Mutating a minibinder against a TetR family regulator

The target was a TetR family transcriptional regulator C-terminal domain-containing protein from an unclassified Paenibacillus: MADDKMNAMVENSSEHFKNMPSAADQIRYMFDRFRQQSLDELRKWLAFHLEFMLYAARQPELTERWNQYASKALLFMQEIMEGGIKTGEFRSDLDIAAASLLFWSVRDGLALQFMLSGEETDYKSMINEMEKKVFRYIIG

The starting design was a 77-residue minibinder: MIPDVDKEELKNGENYDSFLVDEDEDGVKTYLGKNTKTGQYVLFDYEDGEIKILYVTKNPDFYLDVLFLSRVFIPFR

This is the structural model for those sequences.
């Protein structure tokens, strides 16, 4: 059943993620996955993402569904950052809503820059730079 | 009525775009496909040259759930 398959994928991914020792390690893990995703697979996924966004832009009911989808990613990262504040890993004055928005905005902007052109090694180098900037911001 | 999926078109990428959603420890890959003519979404497994259709829908909620999963939990392995 499709629901059983989806639930298994979610449980497997969540269990591995929850077993990370810290919020910082969870974020490092996400950057490791960004680097391991090939540029070709990124472009395929991004095409689905962008096509639906444009389609939804002209239909109010779909606009709301898109907003809920986008909000899930923002909330996911906010929870990680909140956890890091509680443990003292991240600066106590961190605005988690702004930090989460920054994280996804840079990720999406980088993906768009490589959507139609660019080399794999340049893409991975820019992911490395993104990781440095994100950690500088959240740690202080 | 959900239209039948042409597995050869899906396998060859004809009339379908797809992206990798997951790969399990046995090497079974799960993809989300979209028929570029009909807008139909197809969740399927690929193993040893064989396609197994898991779900076919036009429901945008299902599509967005898969897209979210793939955005946050990029395939491991």
């Amino acid at each position: 059943m499709a629901d059983d398959k989806m639930n298994a994928m979610v449980e497997n991914s969540s269990e591995h993620f929850k077993n990370m020792p810290s919020a910082a390690d969870q974020i490092r893990y996400m950057f490791d996955r960004f680097r391991q995703q090939s540029l070709d697979e990124l472009r395929k996924w991004l095409a689905f993402h962008l096509e639906f966004m444009l389609y939804a832009a002209r239909q109010p009911e779909l606009t709301e569904r898109w907003n809920q989808y986008a909000s899930k990613a923002l909330l996911f990262m906010q929870e990680i950052m909140e956890g890091g504040i509680k443990t003292g890993e991240f600066r106590s004055d961190l605005d988690i809503a702004a930090a989460s928005l920054l994280f996804w905005s840079v990720r999406d902007g980088l993906a768009l820059q490589f959507m139609l052109s660019g080399e794999e090694t340049d893409y991975k180098s820019m992911i490395n730079e993104m990781e440095k900037k994100v950690f500088r911001y959240i740690i202080g | 009525m959900i239209p039948d999926v042409d597995k050869e078109e899906l396998k060859n990428g004809e009339n379908y775009d797809s992206f990798l959603v997951d790969e399990d420890e046995d090497g079974v890959k799960t993809y989300l496909g979209k028929n570029t003519k009909t807008g139909q979404y197809v969740l399927f497994d690929y193993e040893d040259g064989e396609i197994k259709i898991l779900y076919v829908t036009k429901n945008p909620d299902f599509y967005l759930d898969v897209l979210f999963l793939s955005r946050v939990f990029i395939p491991f392995r």

The site was largely helical. The binder's second helix lay against an aromatic surface formed by target Trp45, Phe48, Phe52 and Tyr69. Its strands reached target Lys5, Met9 and Phe48, and its tail loop met target Arg33, Phe34 and Gln37. All structures and binding effects here are computed predictions, not measurements.

With the starting design as the current lead, the first variant combined Asp61Pro and Leu64Ile in the second helix. Asp61 had formed a salt bridge with target Arg65, and Leu64 had touched target Phe52, Arg65 and Tyr69. Predicted binding was far weaker, with no reliable placement of the binder. Losing the charge pair or adding helix-unfriendly side chains may have been responsible.

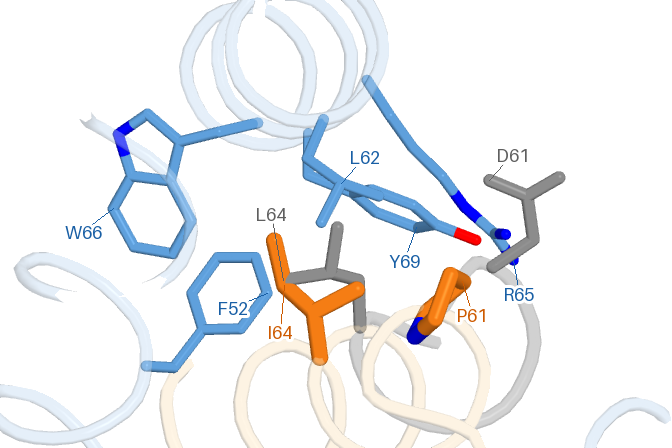
Asp61Pro and Leu64Ile near target Phe52, Arg65 and Tyr69, with old side chains gray, new ones orange and target residues blue. Each close-up shows one of several predicted models, with close polar atoms joined by dashes; the text follows the consensus of the predictions, so the two can differ.

Asp45Ile and Leu54Asn changed two strand residues that held target Lys5, by a salt bridge and by packing respectively. The variant ranked worse. Ile45 found no consistent partner and Asn54 only grazed the target, suggesting that the lysine preferred an acid for its charge and a nonpolar neighbor for its stem.

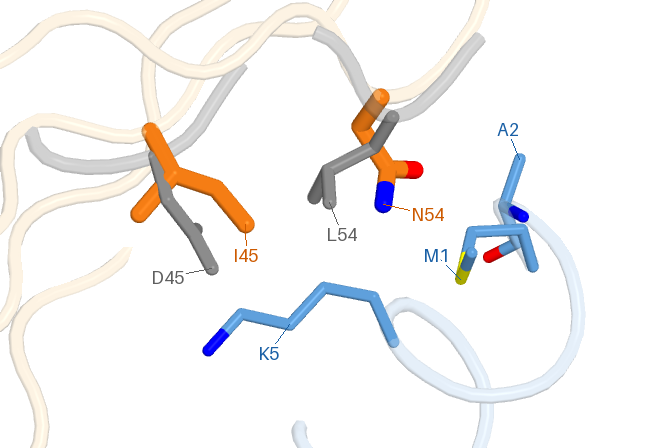
Asp45Ile and Leu54Asn near target Met1, Ala2 and Lys5.

In the tail, Ile74Tyr and Phe76Leu replaced two residues resting on target Arg33, with Ile74 also touching target Phe34 and Gln37. The predicted effect was negative. Tyr74 made a backbone hydrogen bond to Arg33 but lost the packing, and Leu76 made little contact. Tyrosine may have been too bulky there.

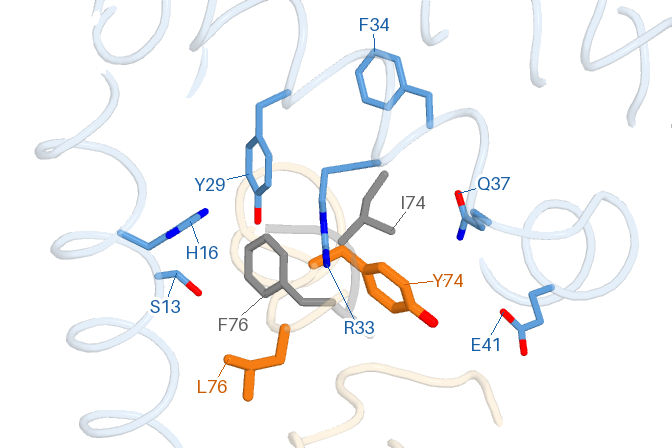
Ile74Tyr and Phe76Leu near target Tyr29, Arg33, Phe34 and Gln37.

Phe19Glu altered a strand residue lying against target Lys44, Trp45 and Phe48, while Phe76Tyr altered the tail contact with target Arg33. The calculation strongly disfavored the pair and gave no dependable complex. Putting a charge against aromatic rings was a likely cause, though neither mutation was tested alone.

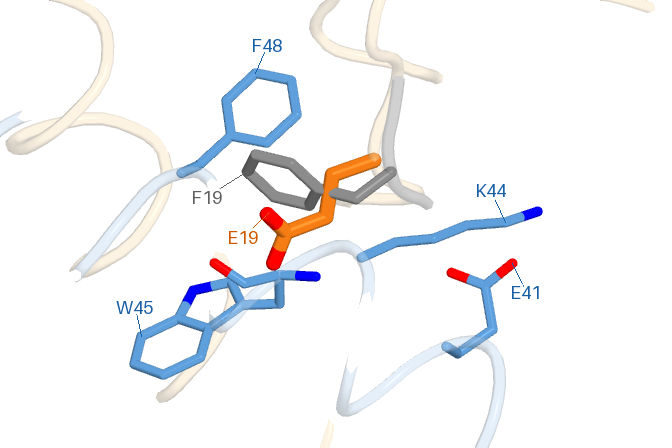
Phe19Glu, overlaid on the earlier design's pose, near target Lys44, Trp45 and Phe48.

Next came Tyr63Leu and Leu64Ala. Tyr63 had touched target Phe48 and Phe52 and hydrogen-bonded to the Phe48 backbone, while Leu64 spanned target Phe52, Arg65 and Tyr69. Predicted binding was weaker. Both new residues touched only Phe52 and the binder shifted, perhaps because alanine could not fill the space left by leucine.

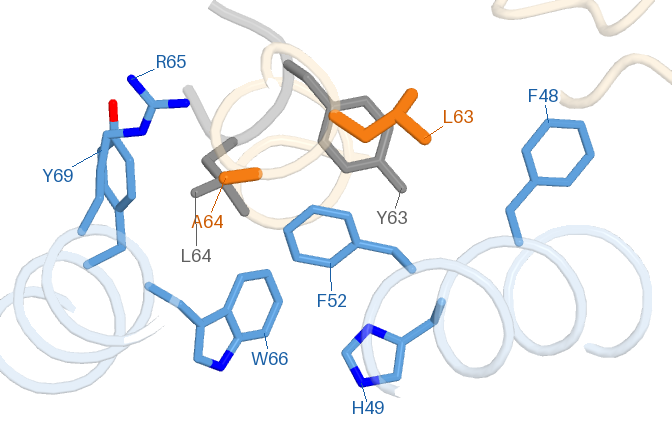
Tyr63Leu and Leu64Ala near target Phe48, Phe52, Arg65 and Tyr69.

Ile74Val and Phe76Val shrank the tail residues that together covered target Arg33, Phe34 and Gln37. This variant ranked better and became the current lead. Val74 kept all three partners and added a backbone hydrogen bond to Arg33, while Val76 touched Arg33 and target Gln36. Tyr74 had made that hydrogen bond too, so compact packing was the likelier advantage.

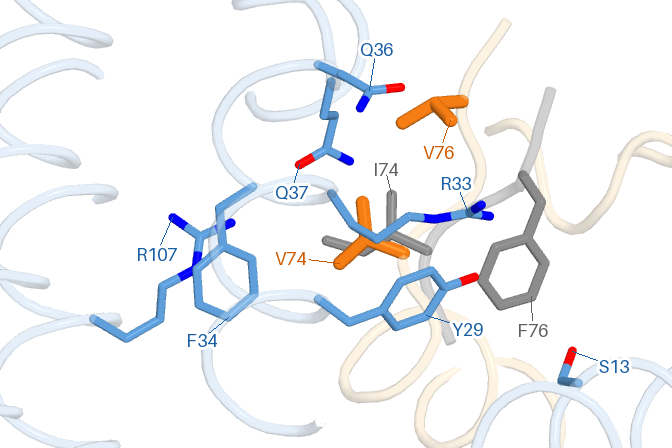
Ile74Val and Phe76Val near target Arg33, Phe34, Gln36 and Gln37.

Back in the helix, Phe68Met was paired with Val72Ile. Phe68 had contacted target Tyr69, Lys72 and Ala73, and Val72 had contacted target Phe76 and Trp104. The pair was predicted to be deleterious. Met68 kept only Tyr69, and Ile72 traded Trp104 for Ala73. Shape apparently mattered as well as hydrophobicity.

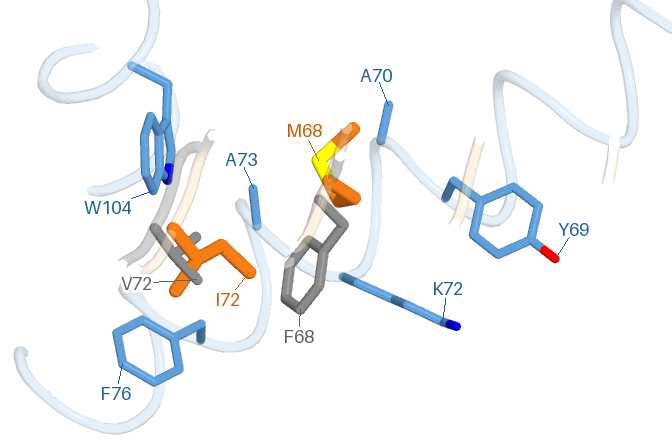
Phe68Met and Val72Ile near target Tyr69, Ala73, Phe76 and Trp104.

Asp22Ser shortened a strand residue touching target Met9, and Asp65Glu lengthened the helix acid paired with target Lys72. The variant ranked worse. Ser22 only brushed Met9, and Glu65 had no stable contact. The salt bridge probably depended on side-chain length as well as charge.

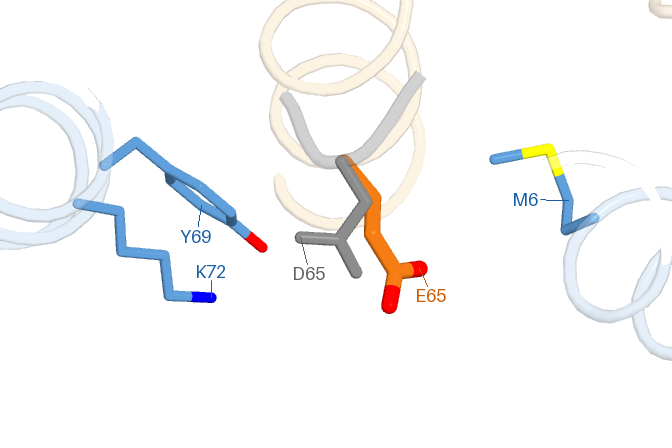
Asp65Glu near target Met6, Tyr69 and Lys72.

Leu69Phe and Arg71Tyr added two rings to the helix. Leu69 had touched target Met9 and Val10, while Arg71 lay against target Trp45, Ala73 and Trp104 and paired with target Asp108. The predicted effect was negative. Phe69 additionally reached target Ser13, and Tyr71 kept the packing but replaced the salt bridge with a hydrogen bond, possibly a poorer match for the acid.

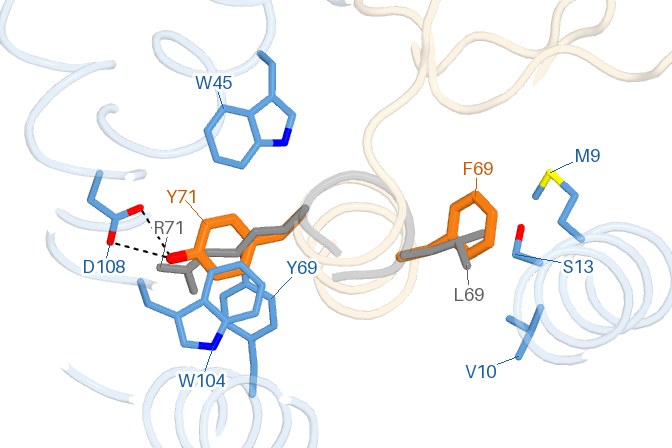
Leu69Phe and Arg71Tyr near target Met9, Trp45, Trp104 and Asp108.

Tyr63Ile removed the ring beside target Phe48 and Phe52. With it came Leu67Met, at a residue that touched target Trp45, His49 and Tyr69 and made a backbone hydrogen bond to Trp45. Predicted binding was stronger, and both mutations joined the current lead. Ile63 kept both phenylalanines, while Met67 spread across target Phe48, His49, Phe52, Trp66 and Tyr69. Binder Leu32 and Tyr41 also reached Phe48. Both mutated positions lost their hydrogen bonds, so a better fit among the rings plausibly outweighed that cost.

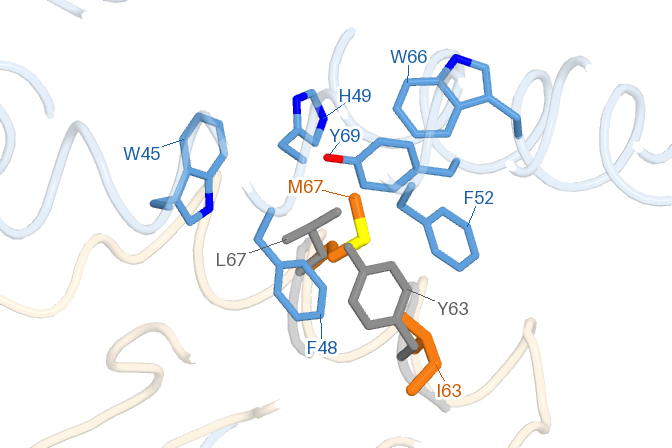
Tyr63Ile and Leu67Met near target Phe48, His49, Phe52 and Trp66.

Ser70Pro replaced a helix residue hydrogen-bonded to target Trp45, and Val74Pro replaced the tail residue on target Arg33, Phe34 and Gln37. The calculation favored this variant, making it the current lead. Pro70 rested against Trp45, Pro74 preserved the valine's contacts, and binder Met67 gained a backbone hydrogen bond to Trp45. Proline restricts the backbone, and either or both may have held a shape suited to the site.

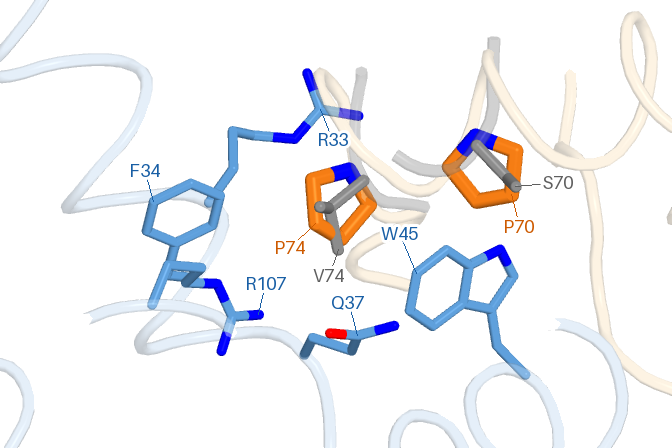
Ser70Pro and Val74Pro near target Arg33, Phe34, Gln37 and Trp45.

Ser18Pro changed a strand residue that skimmed target Lys44 and Phe48, and Leu69Asn changed the helix contact with target Met9 and Val10. The variant ranked far worse, and no credible binding arrangement emerged. Proline may have disrupted the strand, or asparagine may have suited the nonpolar patch poorly.

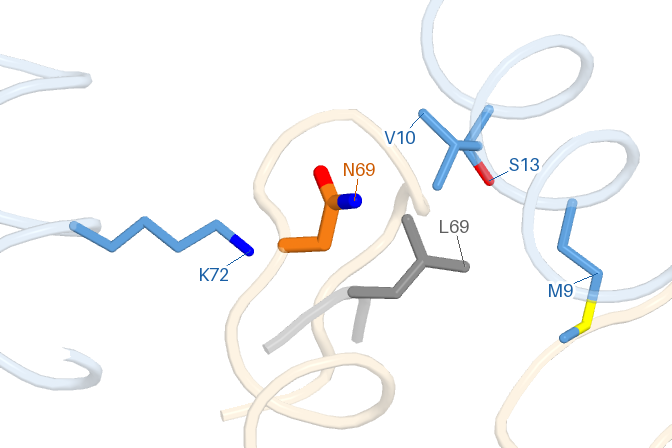
Leu69Asn, overlaid on the earlier design's pose, near target Met9, Val10 and Ser13.

Phe68Met and Val72Ile were then applied to the updated lead, where Phe68 still touched target Tyr69, Lys72 and Ala73, and Val72 touched target Phe76 and Trp104. Predicted binding was far weaker. Met68 retained only Tyr69, Ile72 moved onto the former partners of Phe68, and the binder shifted, losing the backbone hydrogen bond from its Leu20 to target Glu41. The original pair seemingly helped keep the helix seated.

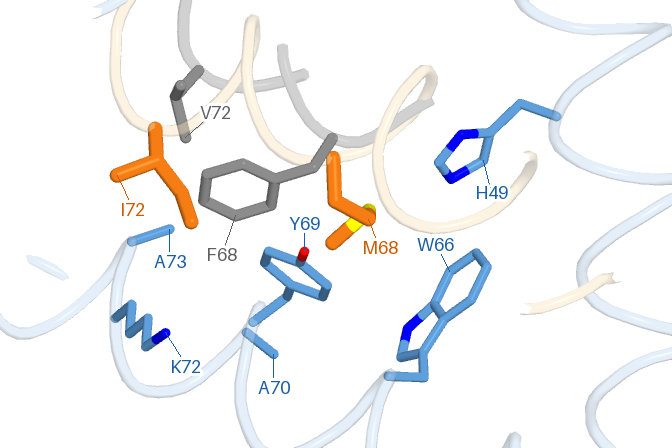
Phe68Met and Val72Ile near target Tyr69, Lys72 and Ala73, with the old binder overlaid on the new pose.

Asp22Tyr enlarged the residue beside target Met9, and Arg71Tyr replaced the salt-bridge partner of target Asp108. The pair was predicted to be strongly deleterious. Tyr22 kept Met9 and hydrogen-bonded to target Asn12, and Tyr71 hydrogen-bonded to Asp108. These bonds probably could not repay the loss of the Asp108 salt bridge and of another between binder Asp65 and target Lys72.

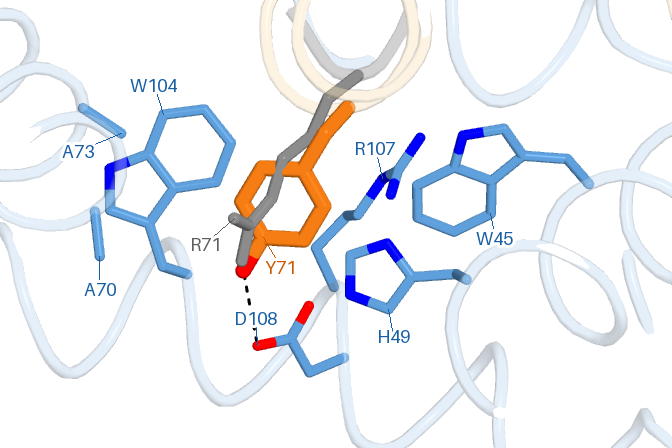
Arg71Tyr near target Trp45, His49, Trp104 and Asp108.

Pro60Met altered a helix residue touching target Phe52 and Leu62, and Val76Thr altered the tail contact with target Arg33 and Gln36. The change was predicted to be about neutral, and the current lead was kept. Met60 retained only Phe52 and Thr76 only Arg33. A new backbone hydrogen bond between binder Phe73 and Arg33 may have offset the losses.

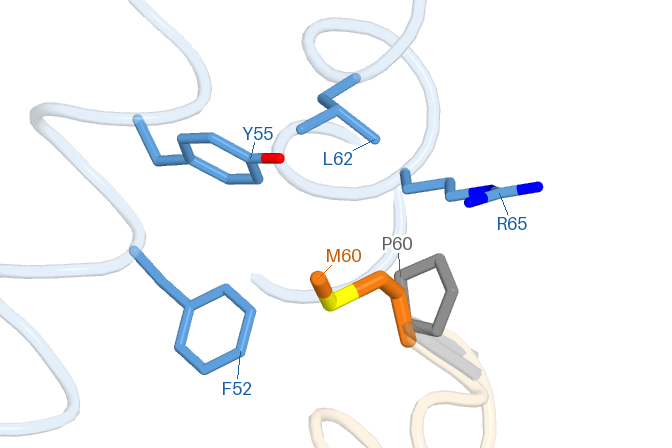
Pro60Met near target Phe52, Tyr55 and Leu62.

Pro60Glu and Pro74Arg placed charges where one proline had met target Phe52 and Leu62, and the other target Arg33, Phe34 and Gln37. The variant ranked far worse and could not be placed reliably. Glu60 would have faced nonpolar residues, and Arg74 might have been repelled by Arg33.

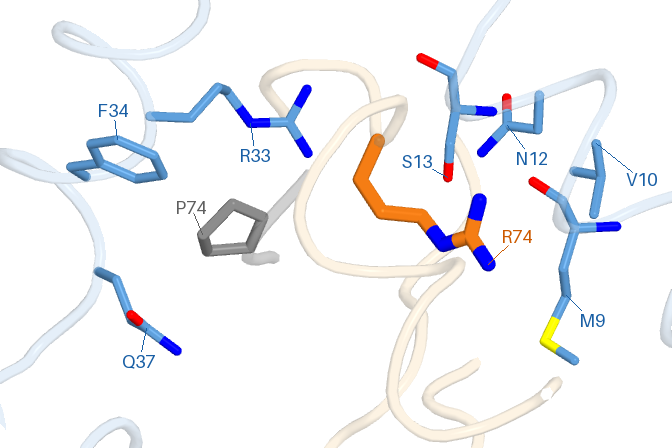
Pro74Arg, overlaid on the earlier design's pose, near target Arg33, Phe34 and Gln37.

The best design carried Tyr63Ile, Leu67Met, Ser70Pro, Ile74Pro and Phe76Val. It ranked far better than the start and had a confidently predicted interface. Its sequence was: MIPDVDKEELKNGENYDSFLVDEDEDGVKTYLGKNTKTGQYVLFDYEDGEIKILYVTKNPDFILDVMFLPRVFPPVR

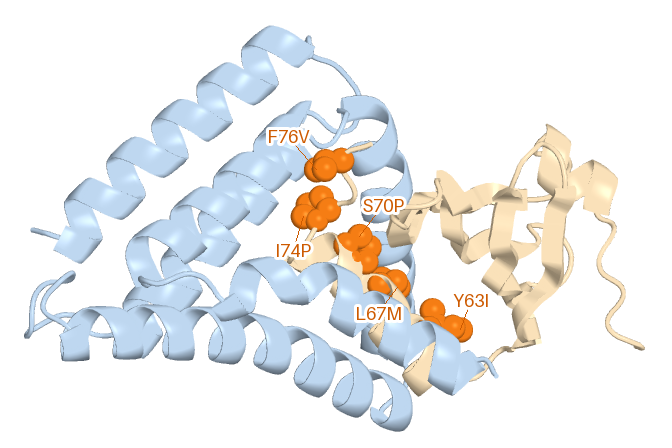
The whole final complex, with the target pale blue, the binder pale orange and side chains that differ from the start as orange spheres.

Overall, the predictions favored a closely fitted, mostly nonpolar helix face against the target's aromatic surface: binder Ile63, Leu64, flexible Met67, aromatic Phe68, Pro70 and small Val72, supported by Phe19 from a strand and Leu69 on target Met9 and Val10. They favored keeping the salt bridges from binder Asp45, Asp61, Asp65 and Arg71 to target Lys5, Arg65, Lys72 and Asp108, respectively. Near target Arg33, the tail did best with compact residues, proline or valine at 74 and valine at 76.

The calculation disfavored variants that put polar or charged residues on the nonpolar contacts at binder positions 19, 54, 60 and 69, placed bulky residues at 74, trimmed Leu64, reshaped Phe68 and Val72, or broke the charge pairs. Because mutations always came in twos, each single-position preference remains an inference.